# Antibody variants against a type III secretion protein

Target, a type III secretion protein from Enterobacterales: MMTNFPDAVQQLFRRLSLEEPKDNSGLVSLKVGEQGIHITEYPKNKILMFCHIDQAKIDGIPVLFQQNMFSEISLKPILAQEDVNHDWVLWNRQDLNKSSVESLYQQLELLSYSSDQILSGDVTAGKKIPSQGMTMSTRHWYQS

Starting antibody Fv, with heavy (HC) and light (LC) chains each numbered sequentially: VH: QVQLQESGPGLVKPSQTLSLTCSFSGFPFNSPFSALGWIRQPSGKGLEWLAYIKVSDRTRYNPSLKSRLTISKDTSKNQVSLKITSVTAADTAVYFCARDIVNIIRYWGQGTLVTVSS VL: DIQMTQSTSSLSASVGDRVTITCRASQRISDDLAWYQQKPGKAVKLLIYYADSLRSGVPSRFSGSGSGTDYTLTISSLQQEDFATYFCQQYDSYPWTFGQGTKLEIK

All structures and outcomes here are computed predictions, not laboratory measurements.

## Heavy-chain loops H2 and H3

Q: HC D57 has no stable target contact, while HC N103 rests against target K31, V32 and G33 and hydrogen-bonds to the G33 backbone. What do HC D57E and N103T do together?

A: They cause a large predicted loss, and the antibody can no longer be placed reliably on the target. Threonine may be too short to replace asparagine's hydrogen bond, but this design alone cannot separate the changes.

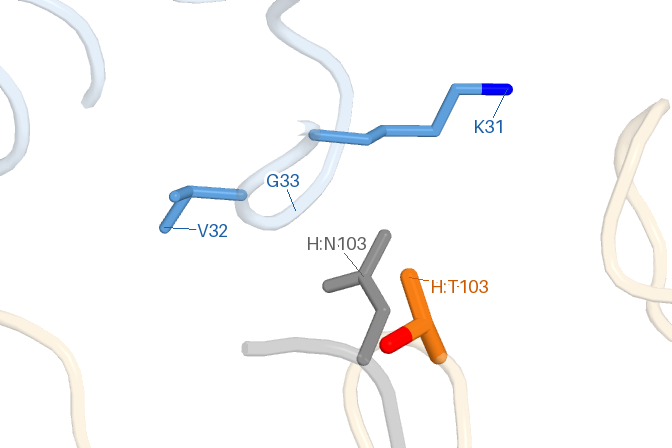
HC N103T overlaid on the parent's pose near target K31, V32 and G33, with the old side chain gray, the new one orange and the target blue. Here and below, any dashes link polar atoms that lie close in one sampled model; the text counts only contacts that most of the models share.

Q: What happens with HC D57E alone, which lengthens an acid that has no lasting partner on the target?

A: Predicted binding is essentially unchanged, and the starting design remains the parent sequence. Glutamate finds no partner either. Its neutrality points to HC N103T as the likely cause of the previous loss.

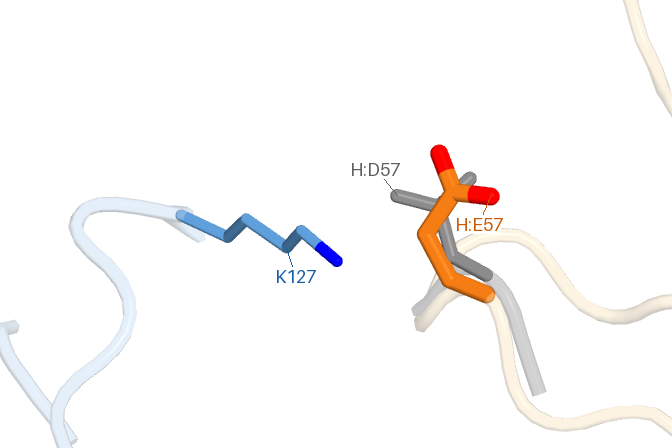
HC D57E, shown with target K127.

## Light-chain loops and loop H1

Q: LC S53 lies against target E19 and hydrogen-bonds to it. How does LC S53H compare?

A: It scores below the parent sequence. Histidine still touches E19, but without the hydrogen bond, suggesting that a small hydroxyl meets this acid better than a bulky ring does.

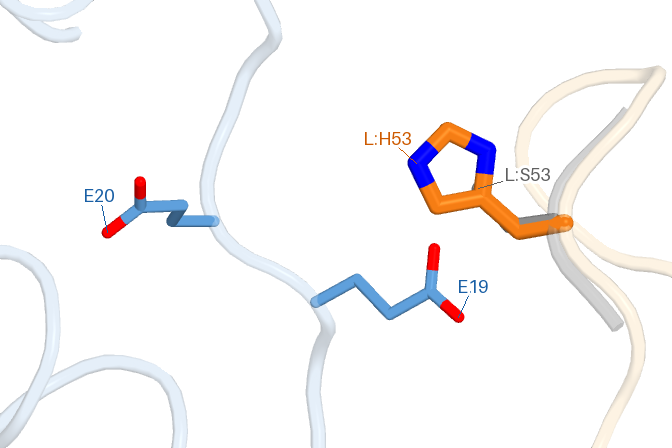
LC S53H beside target E19 and E20.

Q: HC F33 nestles among target L16, V32, Y105, L108, E109 and S112. LC D92 holds target K31 through a salt bridge and a backbone hydrogen bond. What follows from HC F33Y with LC D92Y?

A: Predicted binding is reduced. The antibody adopts a different pose, with HC Y33 against target F50 and LC Y92 lacking a stable contact. A hydroxyl in a largely nonpolar pocket, the loss of a charge pair, or both could be responsible.

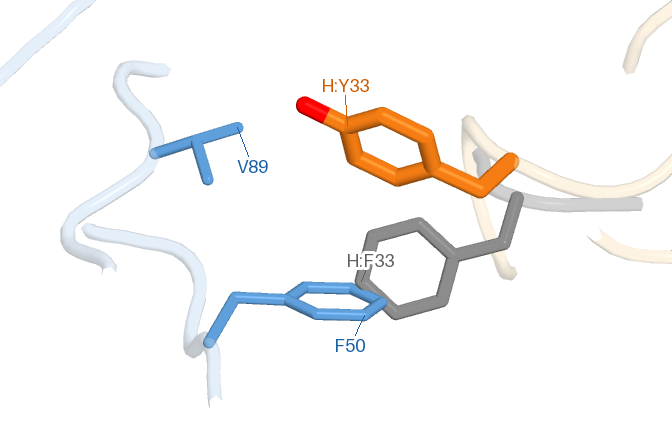
HC F33Y near target F50 and V89, with the parent overlaid on the variant's pose.

## Around target D116 and K31

Q: HC K54 leans on target D116 and forms a salt bridge with it. What is the effect of HC K54R?

A: The result is a predicted gain, and this design becomes the parent sequence. Arginine keeps the D116 interactions and adds a hydrogen bond to target S112. Its broad guanidinium group probably lets it engage both residues, which lie a helical turn apart.

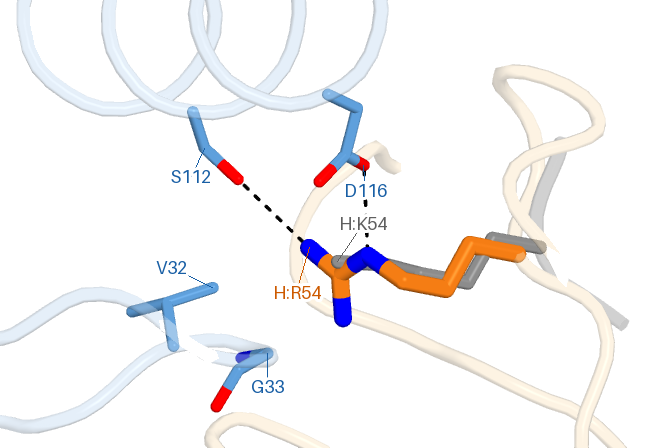
HC K54R with target V32, G33, S112 and D116.

Q: LC Y91, in loop L3, makes no consistent target contact. Where does LC Y91Q rank?

A: It is about level with the parent sequence and is not kept. Glutamine only grazes target K31, apparently too lightly to matter.

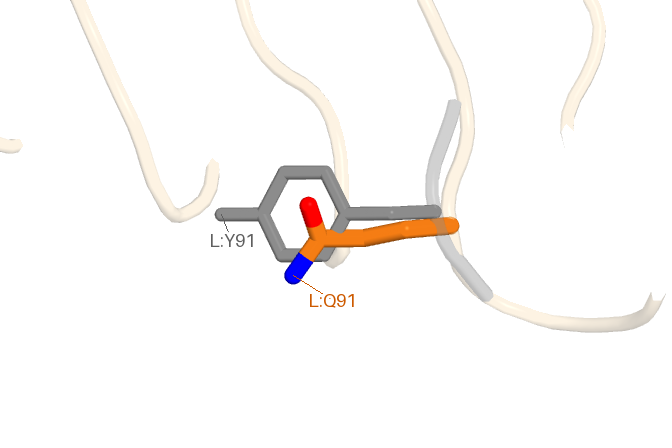
LC Y91Q, with no target residue near enough to draw.

Q: HC S56 sits against target Y113 and D116 and hydrogen-bonds to D116. HC N103 now touches target V32 and G33, still bonding to the G33 backbone. How do HC S56D and N103S fare together?

A: The pair is strongly disfavored by the calculation, and no reliable pose emerges. Aspartate may repel D116, and serine may not reach the G33 backbone, but their separate effects are unknown.

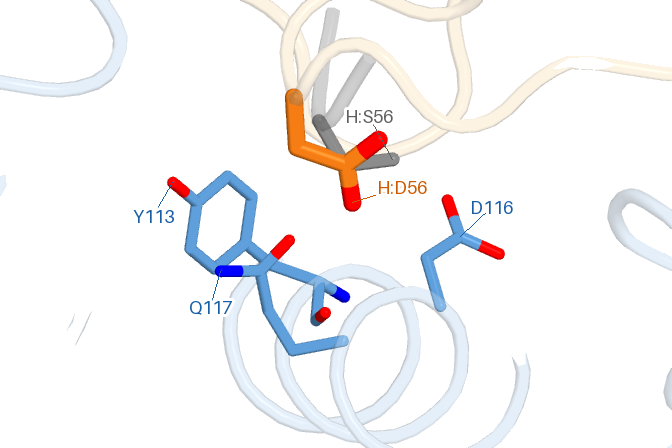
HC S56D overlaid on the parent's pose near target Y113, D116 and Q117.

## The target helix and the L16–L18 segment

Q: HC P32, in loop H1, presses against E109 and Y113 on a target helix. What does HC P32G do?

A: Predicted binding is improved, and the change joins HC K54R in the parent sequence. Glycine trades proline's packing for backbone hydrogen bonds to target E109 and S112, while HC F33 loses touch with S112. Removing the ring frees a backbone NH and probably lets the loop settle against the helix.

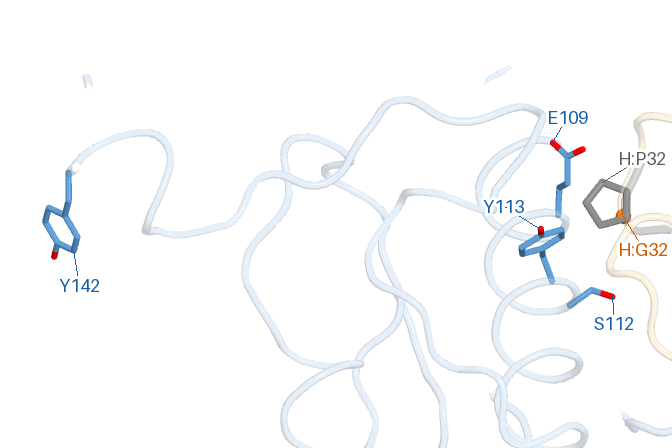
HC P32G with target E109, S112 and Y113.

Q: HC R106, in loop H3, hydrogen-bonds to the backbone of target L16 and S17. What comes of HC R106M?

A: This is a predicted loss. Methionine merely brushes target L16, S17 and L18, although HC R58 gains packing against target E34. The likely cost is that methionine's side chain cannot donate hydrogen bonds to backbone carbonyls.

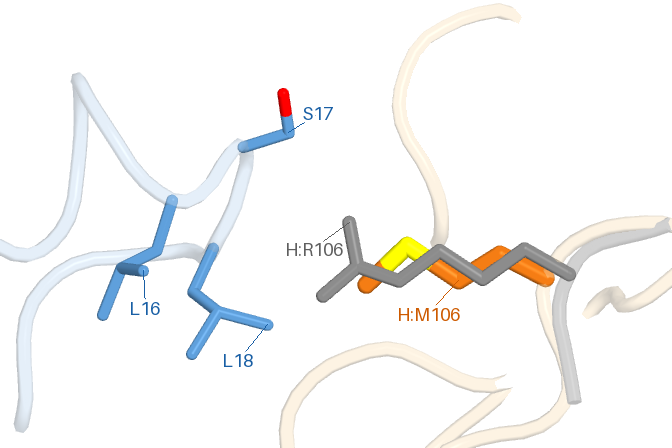
HC R106M beside target L16, S17 and L18.

Q: HC S56 still touches target Y113 and hydrogen-bonds to target D116. How does HC S56R fare?

A: It scores far below the parent sequence, leaving no trustworthy pose to inspect. Although a positive charge might seem to suit D116, arginine is probably too large for the space that serine occupies.

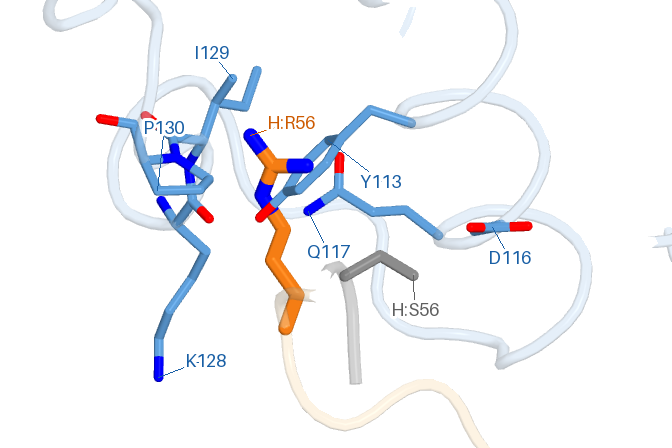
HC S56R overlaid on the parent's pose near target Y113, D116, Q117 and P130.

Q: HC G32 makes backbone hydrogen bonds to target E109 and S112, and HC F33 contacts target L16, V32, Y105, L108 and E109. What happens with HC G32A plus F33L?

A: The pair is favored by the calculation and gives the new parent sequence. Alanine keeps the backbone bonds and adds packing against target E109 and Y113. Leucine retains the pocket contacts except L16, and HC S31 gains a hydrogen bond to E109. A methyl group that leaves the backbone NH free and a smaller pocket residue may seat the loop better, though neither change can be credited alone.

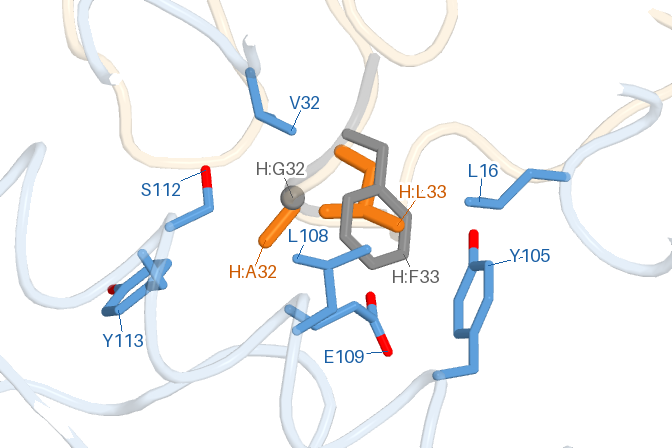
HC G32A and F33L among target L16, V32, Y105, L108, E109, S112 and Y113.

## The target strand and loop from L30 to E34

Q: LC D92 forms a salt bridge and a backbone hydrogen bond with target K31. What does LC D92E do?

A: Predicted binding holds steady, and the parent sequence stays. Glutamate makes the same interactions, perhaps because the flexible lysine accommodates either acid.

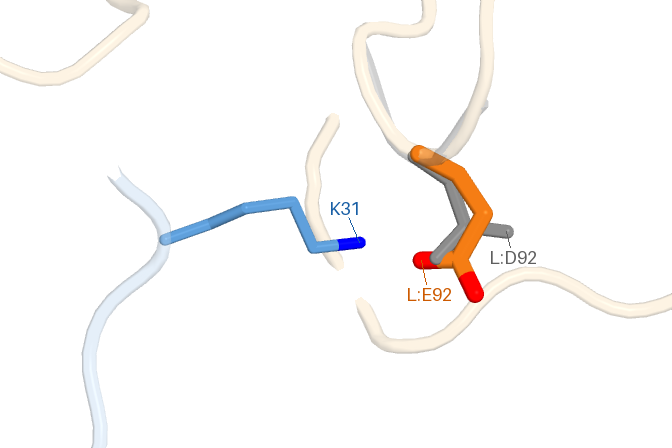
LC D92E beside target K31.

Q: HC R60, in loop H2, lies along target E34 in a salt bridge. How does HC R60K compare?

A: The calculation has no clear preference, so arginine remains. Lysine preserves both the packing and the salt bridge, suggesting that charge matters more here than shape.

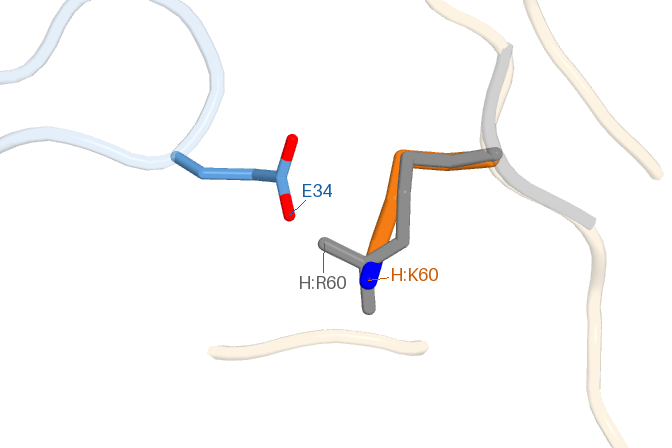
HC R60K beside target E34.

Q: LC Y94 touches target G33 and E34 and hydrogen-bonds to the G33 backbone. What if LC Y94F is combined with HC R60K at the E34 salt bridge?

A: Predicted binding is about the same, and neither change is carried forward. Lysine again pairs with E34, while phenylalanine keeps the ring contacts without the hydrogen bond. The tyrosine hydroxyl therefore seems to contribute little.

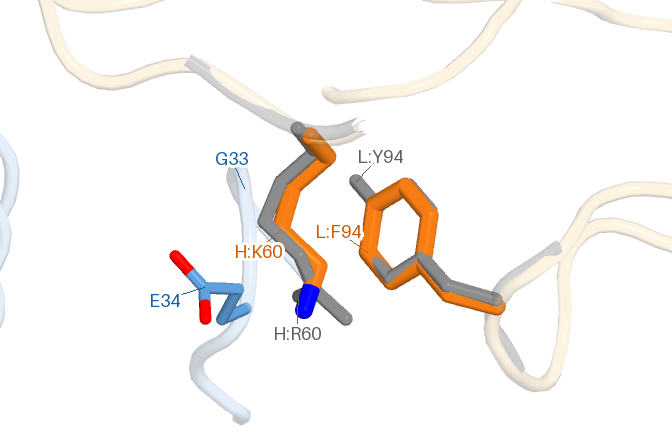
LC Y94F and HC R60K with target G33 and E34.

Q: HC V102, in loop H3, meets a nonpolar patch of target L18, L30 and V32. What is the effect of HC V102T?

A: The design scores close to the parent sequence, which is retained. Threonine keeps only the V32 contact. Its valine-like shape may help, but the contacts do not explain why the lost packing costs so little.

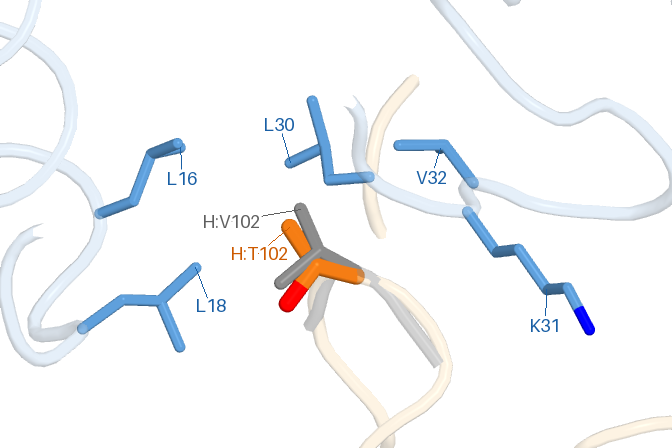
HC V102T with target L18, L30 and V32.

Q: LC Y91 now makes glancing contact with target K31. What does LC Y91D do?

A: There is no clear predicted gain or loss, so tyrosine stays. Aspartate also just skims K31, while HC N103 gains packing against that lysine. The acid may be too distant to form a salt bridge.

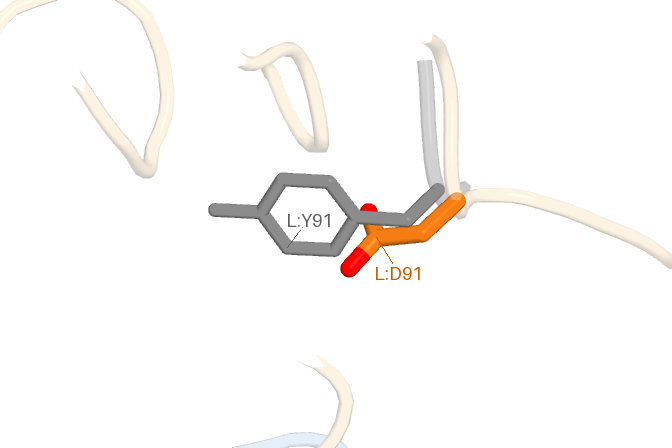
LC Y91D, with no target residue within drawing distance.

## The whole interface

The best design carries HC P32A, F33L and K54R, and its predicted binding is far better than that of the starting antibody.

Its sequence: VH: QVQLQESGPGLVKPSQTLSLTCSFSGFPFNSALSALGWIRQPSGKGLEWLAYIRVSDRTRYNPSLKSRLTISKDTSKNQVSLKITSVTAADTAVYFCARDIVNIIRYWGQGTLVTVSS VL: DIQMTQSTSSLSASVGDRVTITCRASQRISDDLAWYQQKPGKAVKLLIYYADSLRSGVPSRFSGSGSGTDYTLTISSLQQEDFATYFCQQYDSYPWTFGQGTKLEIK

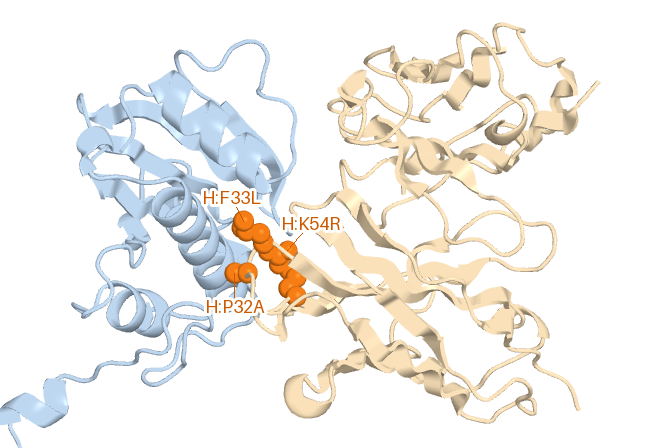
The final complex, with the target pale blue, the antibody pale orange and the side chains changed by HC P32A, F33L and K54R as orange spheres.

Along the target helix bearing E109 and D116, the predictions favor a small residue with a free backbone NH at HC 32 and a nonpolar one at HC 33, with alanine and leucine the best pairing tried. At target D116, they favor arginine at HC 54 and a small, neutral hydrogen-bond donor, serine, at HC 56.

Elsewhere, they favor retaining the donors HC N103 and R106 for the target backbone and LC S53 for target E19. Either acid at LC 92 suits target K31, and either arginine or lysine at HC 60 suits target E34. HC R58 and LC D32 also form modelled salt bridges but are never varied. LC 91, LC 94 and HC 102 tolerate the changes tried.

The predictions disfavor proline at HC 32, bulky replacements at HC 56 or LC 53, methionine at HC 106 and, probably, shorter side chains at HC 103. HC S56D, HC F33Y and LC D92Y also warrant caution, although each appears only alongside another change.